A binder for this site on a bacterial lipoyl domain-containing protein had to satisfy two kinds of chemistry at once. The surface offered small nonpolar side chains, which are favorable to bury, close to glutamates, which are costly to strip of water unless they receive a polar partner. The binder was a nanobody (VHH), changed one residue at a time, with each variant compared with the best design so far, the incumbent. Every structure and every statement about binding here came from computation, not from experiment.

Target sequence: MDVTVHGDLLGDEEEAELTAWLVADGTAVESGQPIAELETGKASVEFTAPAAGTLSILVGAGEVVAADTVVARLA

Starting nanobody: QVQLQESGGGLVQAGGSLRLSCAASGSDLSDYPTTWYRQAPGKQREWVATMLISGKNFYASSVEGRFTLSRDNAKNTVYLQMNSLKPEDTAVYYCNLLIGNVGYWGQGTQVTVSS

Backbone model:
């Protein structure tokens, strides 16, 4: 399952920095668990897991991501 | 080196309260996110609650409204206040401190809720 930063999360911003992951790569996570923080030009936004599964990180902390970027996978 | 020590577990009756502590050495808890997990016998470890660096707290739906995170920076300790405890809350509780890409775990503290 792809973990995607949807445009709704960014509001009217085009990009966000993925400032931190809140769990280690390979961690089993649950739906609603916060897994990353994003920073837009306006605000910090918490990104929560869309489903349970083992998280595989694709985009490192410090990267700038656009809306609809796949940043991780859940297995 | 970074070490975490959970404490405050024990035997309590249903409806009772306990406060768990996660004390850290070798790093400041206020600089990193802290997460509580629990594991009951024969079950997979499950997420309980997360405290972000900002102080914003997230809770699993099974505990929201009953459990509350707090932090004492002077003691380098995160607390999990557990109220209205149920037999289903019986588990070993672990705290996890994430520094960079590395998660540090404590040894766990047993919570047993009986009726």
């Amino acid at each position: 399952m792809d973990v995607t930063v949807h445009g709704d999360l960014l509001g009217d911003e085009e990009e966000a920095e993925l400032t931190a992951w809140l769990v280690a790569d390979g961690t089993a996570v649950e739906s609603g668990q916060p897994i990353a923080e994003l920073e837009t030009g306006k605000a910090s936004v918490e990104f929560t897991a869309p489903a349970a599964g083992t998280l595989s990180i694709l985009v490192g902390a410090g990267e700038v991501v656009a809306a609809d970027t796949v940043v991780a996978r859940l297995a | 080196q970074v070490q975490l020590q959970e404490s405050g577990g024990g035997l309590v009756q249903a409806g009772g309260s306990l406060r768990l502590s996660c004390a850290a050495s070798g790093s400041d808890l206020s600089d990193y996110p802290t997460t509580w997990y629990r594991q009951a016998p024969g079950k997979q470890r499950e997420w309980v609650a997360t405290m972000l660096i900002s102080g914003k707290n997230f809770y699993a739906s099974s505990v929201e409204g009953r459990f509350t995170l707090s932090r004492d920076n002077a003691k380098n300790t995160v607390y999990l206040q557990m109220n209205s405890l149920k037999p289903e809350d019986t588990a070993v509780y672990y705290c996890n401190l994430l520094i960079g890409n590395v998660g540090y775990w404590g040894q766990g503290t047993q919570v047993t809720v009986s009726s």

Numbering runs sequentially along each chain and follows no antibody scheme. In the starting model, the nanobody's Pro33, Leu52 and Leu98 met the target's stretch from Leu22 to Ala24, while its Trp47, Thr50 and Phe58 gathered around target Pro34. Binder Tyr37 hydrogen-bonded to target Gln33, and binder Lys56 formed a salt bridge with target Glu46. The nanobody had a Glu46 of its own, close to the like charge of target Glu30.

## Trial 1: Leu52 to Phe

Binder Leu52, in CDR2, lay against target Leu22 and Glu46. Replacing it with phenylalanine was predicted to weaken binding. The variant could not be placed reliably on the target, perhaps because a rigid ring needed more room than this position offered.

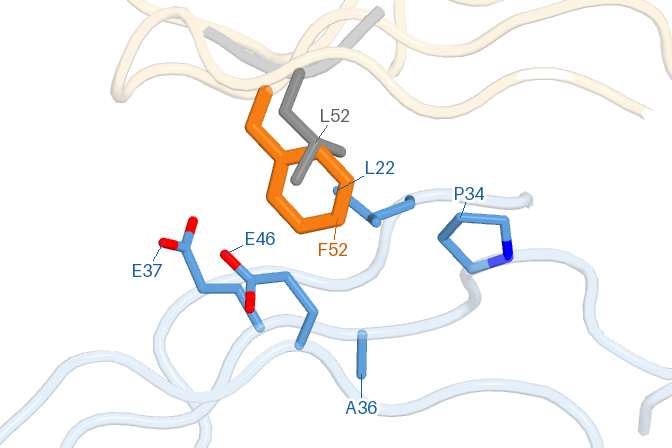
Leu52 to Phe near target Leu22, Pro34, Glu37 and Glu46, with the old side chain in gray, the new one in orange and target residues in blue. Dashes in these pictures mark polar contacts in a single prediction; the text counts only contacts that most of the models share.

## Trial 2: Thr50 to Leu

Also in CDR2, the nanobody's Thr50 rested on target Pro34. With leucine there, predicted binding was about the same. The proline contact survived and binder Tyr37 reached target Thr27, but Tyr37 lost its hydrogen bond, Trp47 left target Gly32, and Lys56 no longer packed against target Glu46. Leucine seemed to fit at the price of small rearrangements, and threonine stayed.

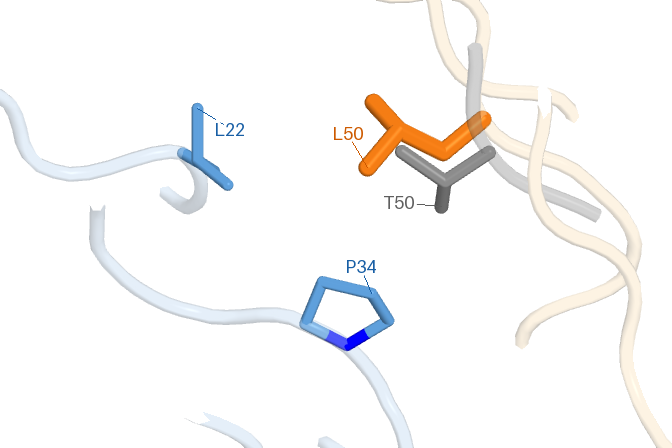
Thr50 to Leu beside target Leu22 and Pro34.

## Trial 3: Leu98 to Lys

In CDR3, binder Leu98 covered target Leu22, Val23 and Ala24. The modelled interaction got weaker with lysine, and no dependable arrangement of the complex emerged. Although the target was acidic overall, this patch was nonpolar and probably offered nothing to compensate a partly buried charge.

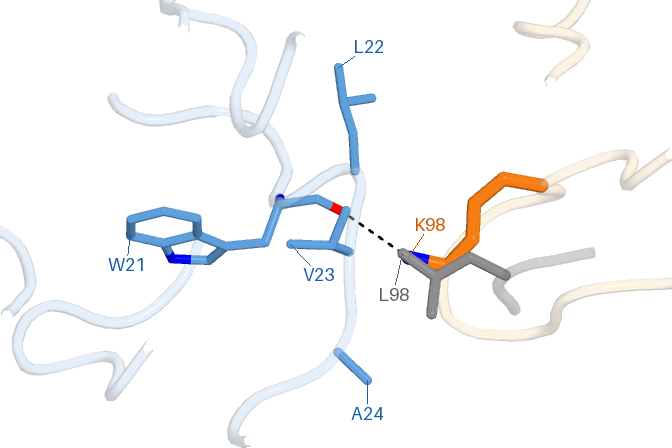
Leu98 to Lys with target Trp21, Leu22, Val23 and Ala24.

## Trial 4: Lys56 to Arg

The nanobody's Lys56, in CDR2, leaned on target Glu46 and paired with its charge. Arginine was predicted to impair binding, and the variant's position on the target was uncertain. Since both residues are positive, the broader guanidinium group may have fitted poorly, though no contacts were available to confirm this.

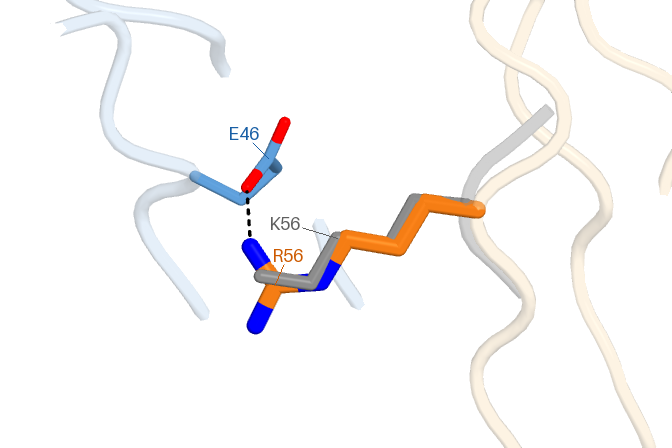
Lys56 to Arg beside target Glu46.

## Trial 5: Leu52 to Val

This change shortened the binder leucine that touched target Leu22 and Glu46. The modelled interface improved, and the variant became the incumbent.

Valine kept those contacts and added target Pro34 and Glu37. Its neighbors joined in: binder Ile53 met target Leu22 and made a backbone hydrogen bond to Glu37, while binder Ser54 hydrogen-bonded to target Glu46. A smaller side chain probably let CDR2 settle closer, which would also account for the poor result with phenylalanine.

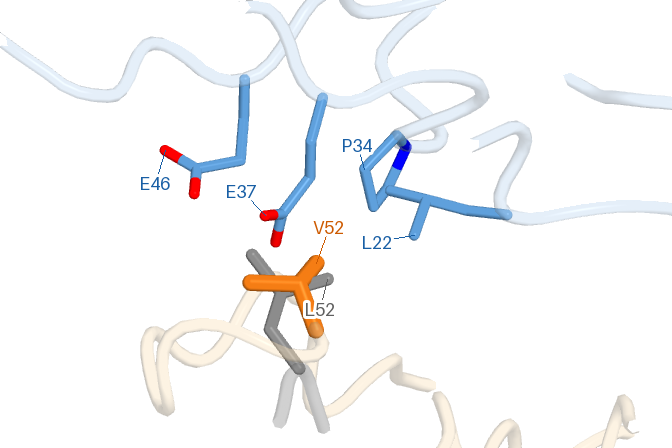
Leu52 to Val among target Leu22, Pro34, Glu37 and Glu46.

## Trial 6: Phe58 to Arg

In the incumbent, CDR2 residue Phe58 spanned target Pro34, Glu46 and Thr48. Predicted binding was much weaker with arginine, which left the complex without a trustworthy model. Even with a glutamate nearby, a flexible charged chain apparently could not replace a flat ring lying against proline.

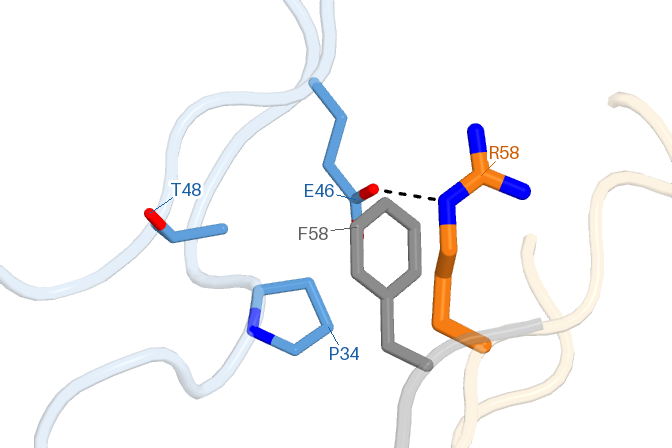
Phe58 to Arg with target Pro34, Glu46 and Thr48.

## Trial 7: Gly100 to Arg

Binder Gly100, in CDR3, had no lasting contact with the target. Arginine left the modelled interaction essentially unchanged and was not kept. It found no steady partner either, suggesting that positive charge alone did little at a distance from this acidic protein.

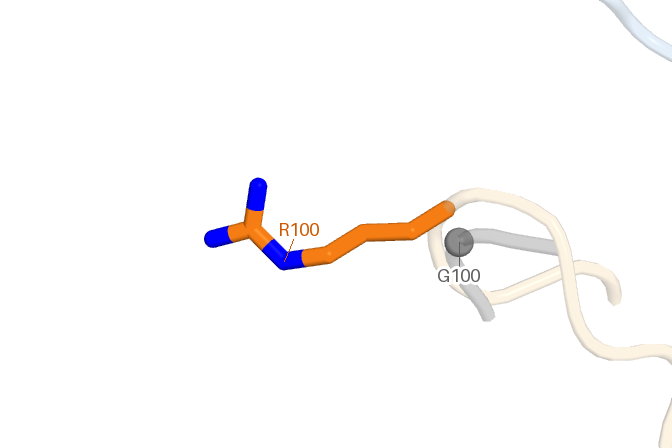
Gly100 to Arg, with no target residue close enough to be drawn.

## Trial 8: Leu98 to Trp

A large aromatic residue replaced the binder leucine over target Leu22, Val23 and Ala24. Predicted binding hardly moved, so leucine remained. Tryptophan covered the same patch and hydrogen-bonded to the backbone of Leu22. However, binder Val52 and Ile53 lost touch with that residue, and Trp47 lost its backbone hydrogen bond to target Glu30, so gains and losses may have cancelled.

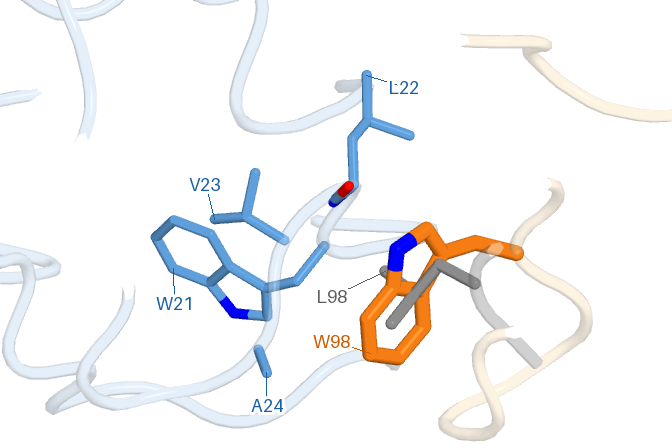
Leu98 to Trp over target Trp21, Leu22, Val23 and Ala24.

## Trial 9: Ile53 to Lys

The nanobody's Ile53, in CDR2, touched target Leu22 and bonded through its backbone to target Glu37. The modelled interface was neither better nor worse with lysine, and the incumbent stood. Lysine only grazed Glu37 and formed no salt bridge. That the earlier contacts could go so cheaply suggested that this position was peripheral.

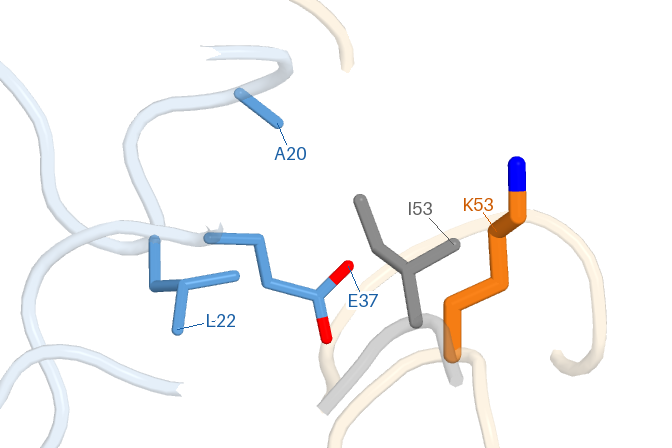
Ile53 to Lys near target Ala20, Leu22 and Glu37.

## Trial 10: Thr50 to Phe

Here an aromatic ring replaced the binder threonine facing target Pro34. The modelled interface deteriorated sharply, and no reliable binding arrangement was found. A space that had accommodated flexible leucine was probably too tight for a rigid ring.

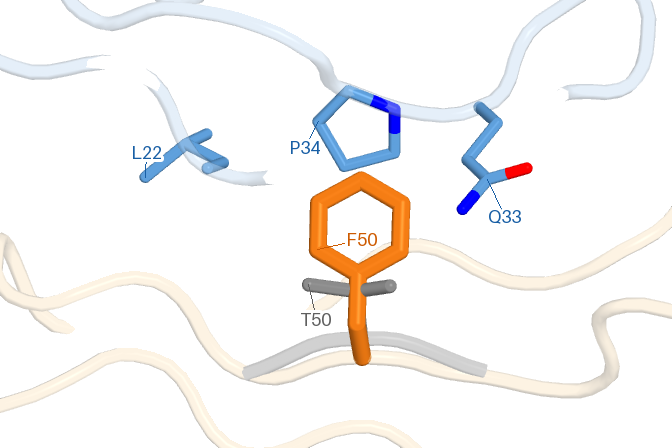
Thr50 to Phe, with the variant laid onto the earlier design's pose, near target Leu22, Gln33 and Pro34.

## Trial 11: Thr35 to Tyr

Binder Thr35, in CDR1, only brushed target Gln33. Tyrosine was predicted to weaken binding greatly, and the variant had no well-defined placement. A light contact need not mean spare room: the much larger side chain may have crowded the target or neighboring binder residues.

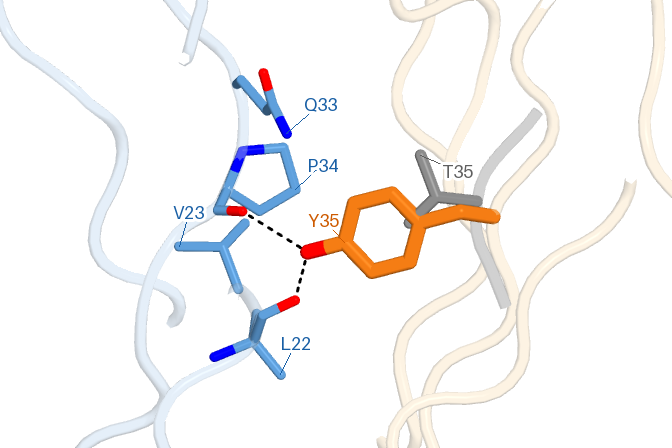
Thr35 to Tyr near target Leu22, Val23, Gln33 and Pro34.

## Trial 12: Gly103 to Glu

The nanobody's Gly103, in CDR3, made no persistent contact with the target. With glutamate, predicted binding was much stronger, and this design took over as the incumbent, carrying Val52 with it.

Glu103 lay against target Ala24, extending the covered surface. That modest contact hardly explained so large an effect, and no salt bridge appeared. Replacing a flexible glycine may also have steadied the loop.

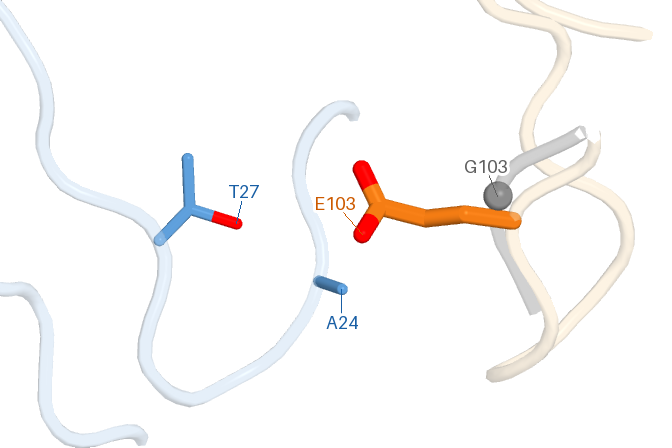
Gly103 to Glu near target Ala24 and Thr27.

## Trial 13: Thr50 to His

Histidine, a smaller and more polar ring than phenylalanine, took the place of the binder threonine on target Pro34. The modelled interaction got far weaker.

His50 touched target Leu22 and Pro34 and even hydrogen-bonded to the proline's backbone. Meanwhile, binder Tyr37 lost its bond to target Gln33, and Trp47 lost both its backbone bond to target Glu30 and its contact with Gly32. The ring likely pushed these framework residues away from their partners.

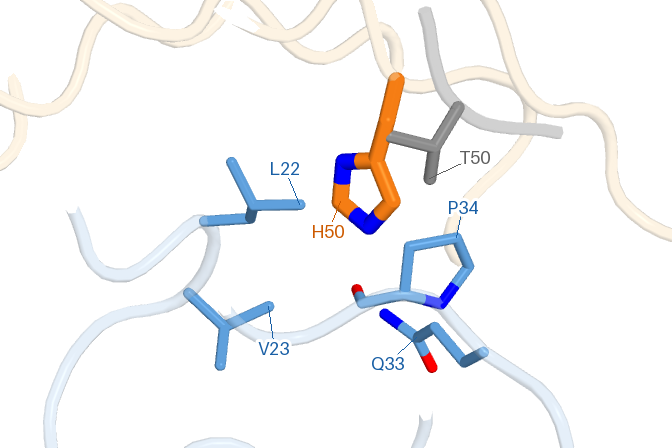
Thr50 to His among target Leu22, Val23, Gln33 and Pro34.

## Trial 14: Pro33 to Ala

In CDR1, binder Pro33 sat against target Leu22. Alanine was predicted to strengthen binding and joined Val52 and Glu103 in the new incumbent. It still touched Leu22, while binder Lys56 stopped packing against target Glu46 but kept the salt bridge. These contacts did not explain the gain, though removing proline's ring may have eased the backbone's fit.

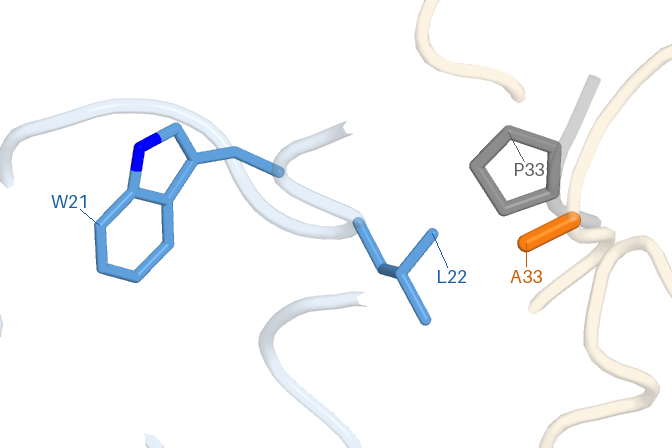
Pro33 to Ala beside target Trp21 and Leu22.

## Trial 15: Leu98 to Tyr

Binder Leu98 still lay across target Leu22, Val23 and Ala24. Exchanging it for tyrosine made no clear difference to predicted binding, and the change was dropped. The ring reached target Trp21 as well, but binder Val52 and Ile53 came away from Leu22. As with tryptophan, a gain here seemed to be offset in CDR2.

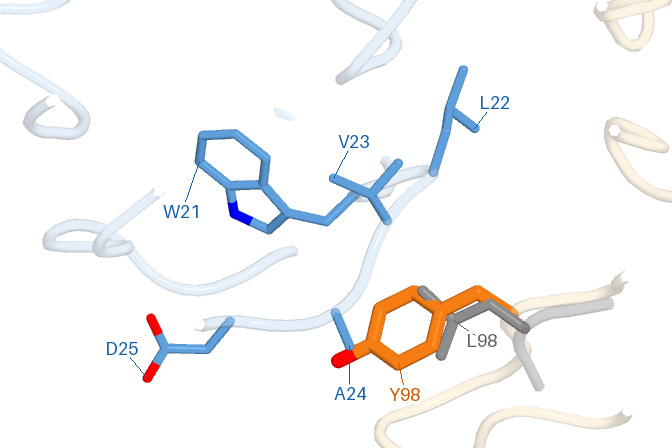
Leu98 to Tyr along the target stretch from Trp21 to Asp25.

## Trial 16: Asn57 to Leu

Although it sat between the nanobody's Lys56 and Phe58 in CDR2, Asn57 did not consistently touch the target. The modelled interface held level with leucine, so asparagine stayed. Leucine made no steady contact either, presumably because this side chain pointed away from the site.

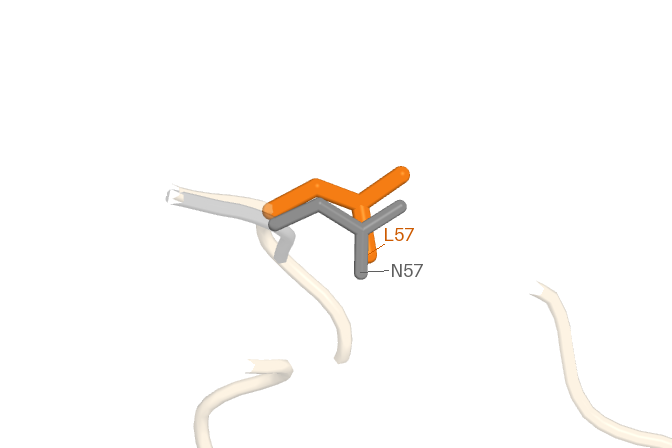
Asn57 to Leu, with no target residue near enough to be shown.

## Trial 17: Ser54 to Arg

Binder Ser54, in CDR2, hydrogen-bonded to target Glu46. Arginine was predicted to leave binding much as it was and was not adopted. It reached different target residues, forming a salt bridge with Glu39 and a hydrogen bond with Ser44. The original bond disappeared, as did the contacts of binder Val52 and Ile53 with target Leu22, which plausibly balanced the benefit.

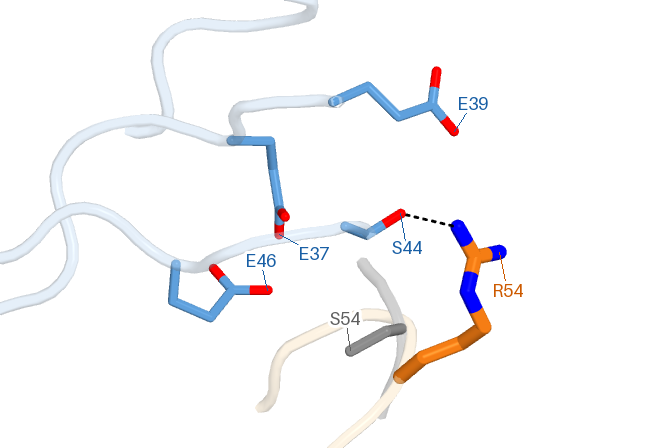
Ser54 to Arg with target Glu37, Glu39, Ser44 and Glu46.

## Trial 18: Leu98 to Ile

This change moved the branch point of the binder side chain covering target Leu22, Val23 and Ala24. The modelled interaction stayed about as strong, and the incumbent was retained. Isoleucine covered the same residues, although binder Val52 and Ile53 slipped off target Leu22 and Glu103 left Ala24. The patch appeared to care more about nonpolar character than exact shape.

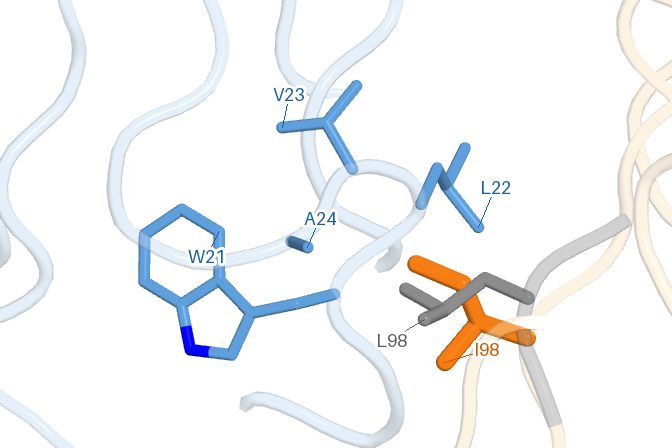
Leu98 to Ile over target Trp21, Leu22, Val23 and Ala24.

## Trial 19: Phe58 to Asn

A small amide replaced the binder ring that lay across target Pro34, Glu46 and Thr48. This was predicted to impair binding.

Asn58 kept the proline contact and hydrogen-bonded to target Glu46, against which binder Lys56 packed again. But it no longer reached Thr48, binder Ser54 lost its hydrogen bond, and Val52 and Ile53 left target Leu22. Together with the arginine result, this suggested that polar groups could not make up for the ring's broad surface.

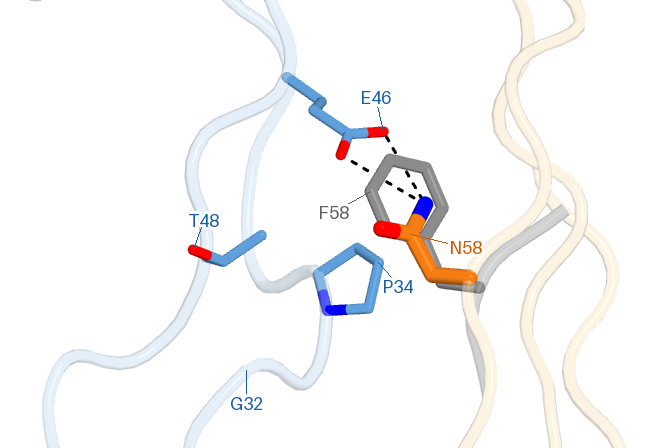
Phe58 to Asn near target Gly32, Pro34, Glu46 and Thr48.

## What the target wanted from a binder

The best design overall came from trial 14 and carried Leu52 to Val, Gly103 to Glu and Pro33 to Ala. Its predicted binding was far stronger than that of the starting nanobody, and its interface was modelled with confidence.

Final nanobody: QVQLQESGGGLVQAGGSLRLSCAASGSDLSDYATTWYRQAPGKQREWVATMVISGKNFYASSVEGRFTLSRDNAKNTVYLQMNSLKPEDTAVYYCNLLIGNVEYWGQGTQVTVSS

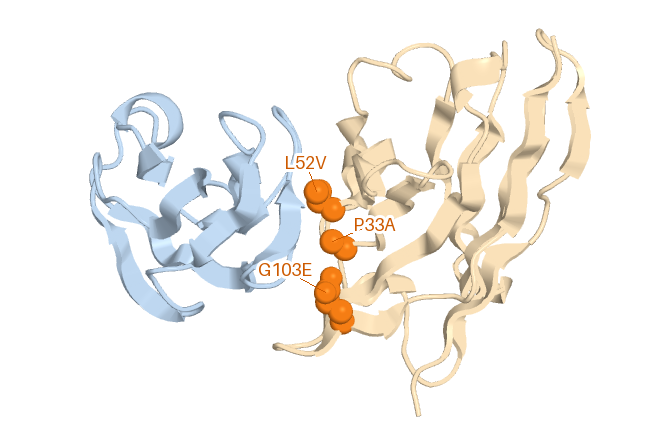
The whole final complex, with the target in pale blue, the binder in pale orange and the side chains that differ from the start as orange spheres.

The predictions favored a close, largely nonpolar fit around target Leu22 and Pro34. On the binder, that meant compact residues at positions 33, 35, 50 and 52, phenylalanine at 58, and an uncharged hydrophobic side chain at 98, where several shapes served about equally. Glutamate was much preferred to glycine at 103, beside target Ala24.

Polar partners surrounded this core. Binder Lys56, favored over arginine, paired with target Glu46, as did the more replaceable Ser54. Framework Tyr37 and Trp47 held the target's stretch from Glu30 to Pro34, although neither was itself varied.

The predictions argued against rings at binder positions 35, 50 and 52, lysine at 98, and polar replacements for Phe58. Adding positive charge at 53, 54 or 100 brought no predicted benefit despite the target's acidity, and a new hydrogen bond or salt bridge did not help when established contacts were lost with it.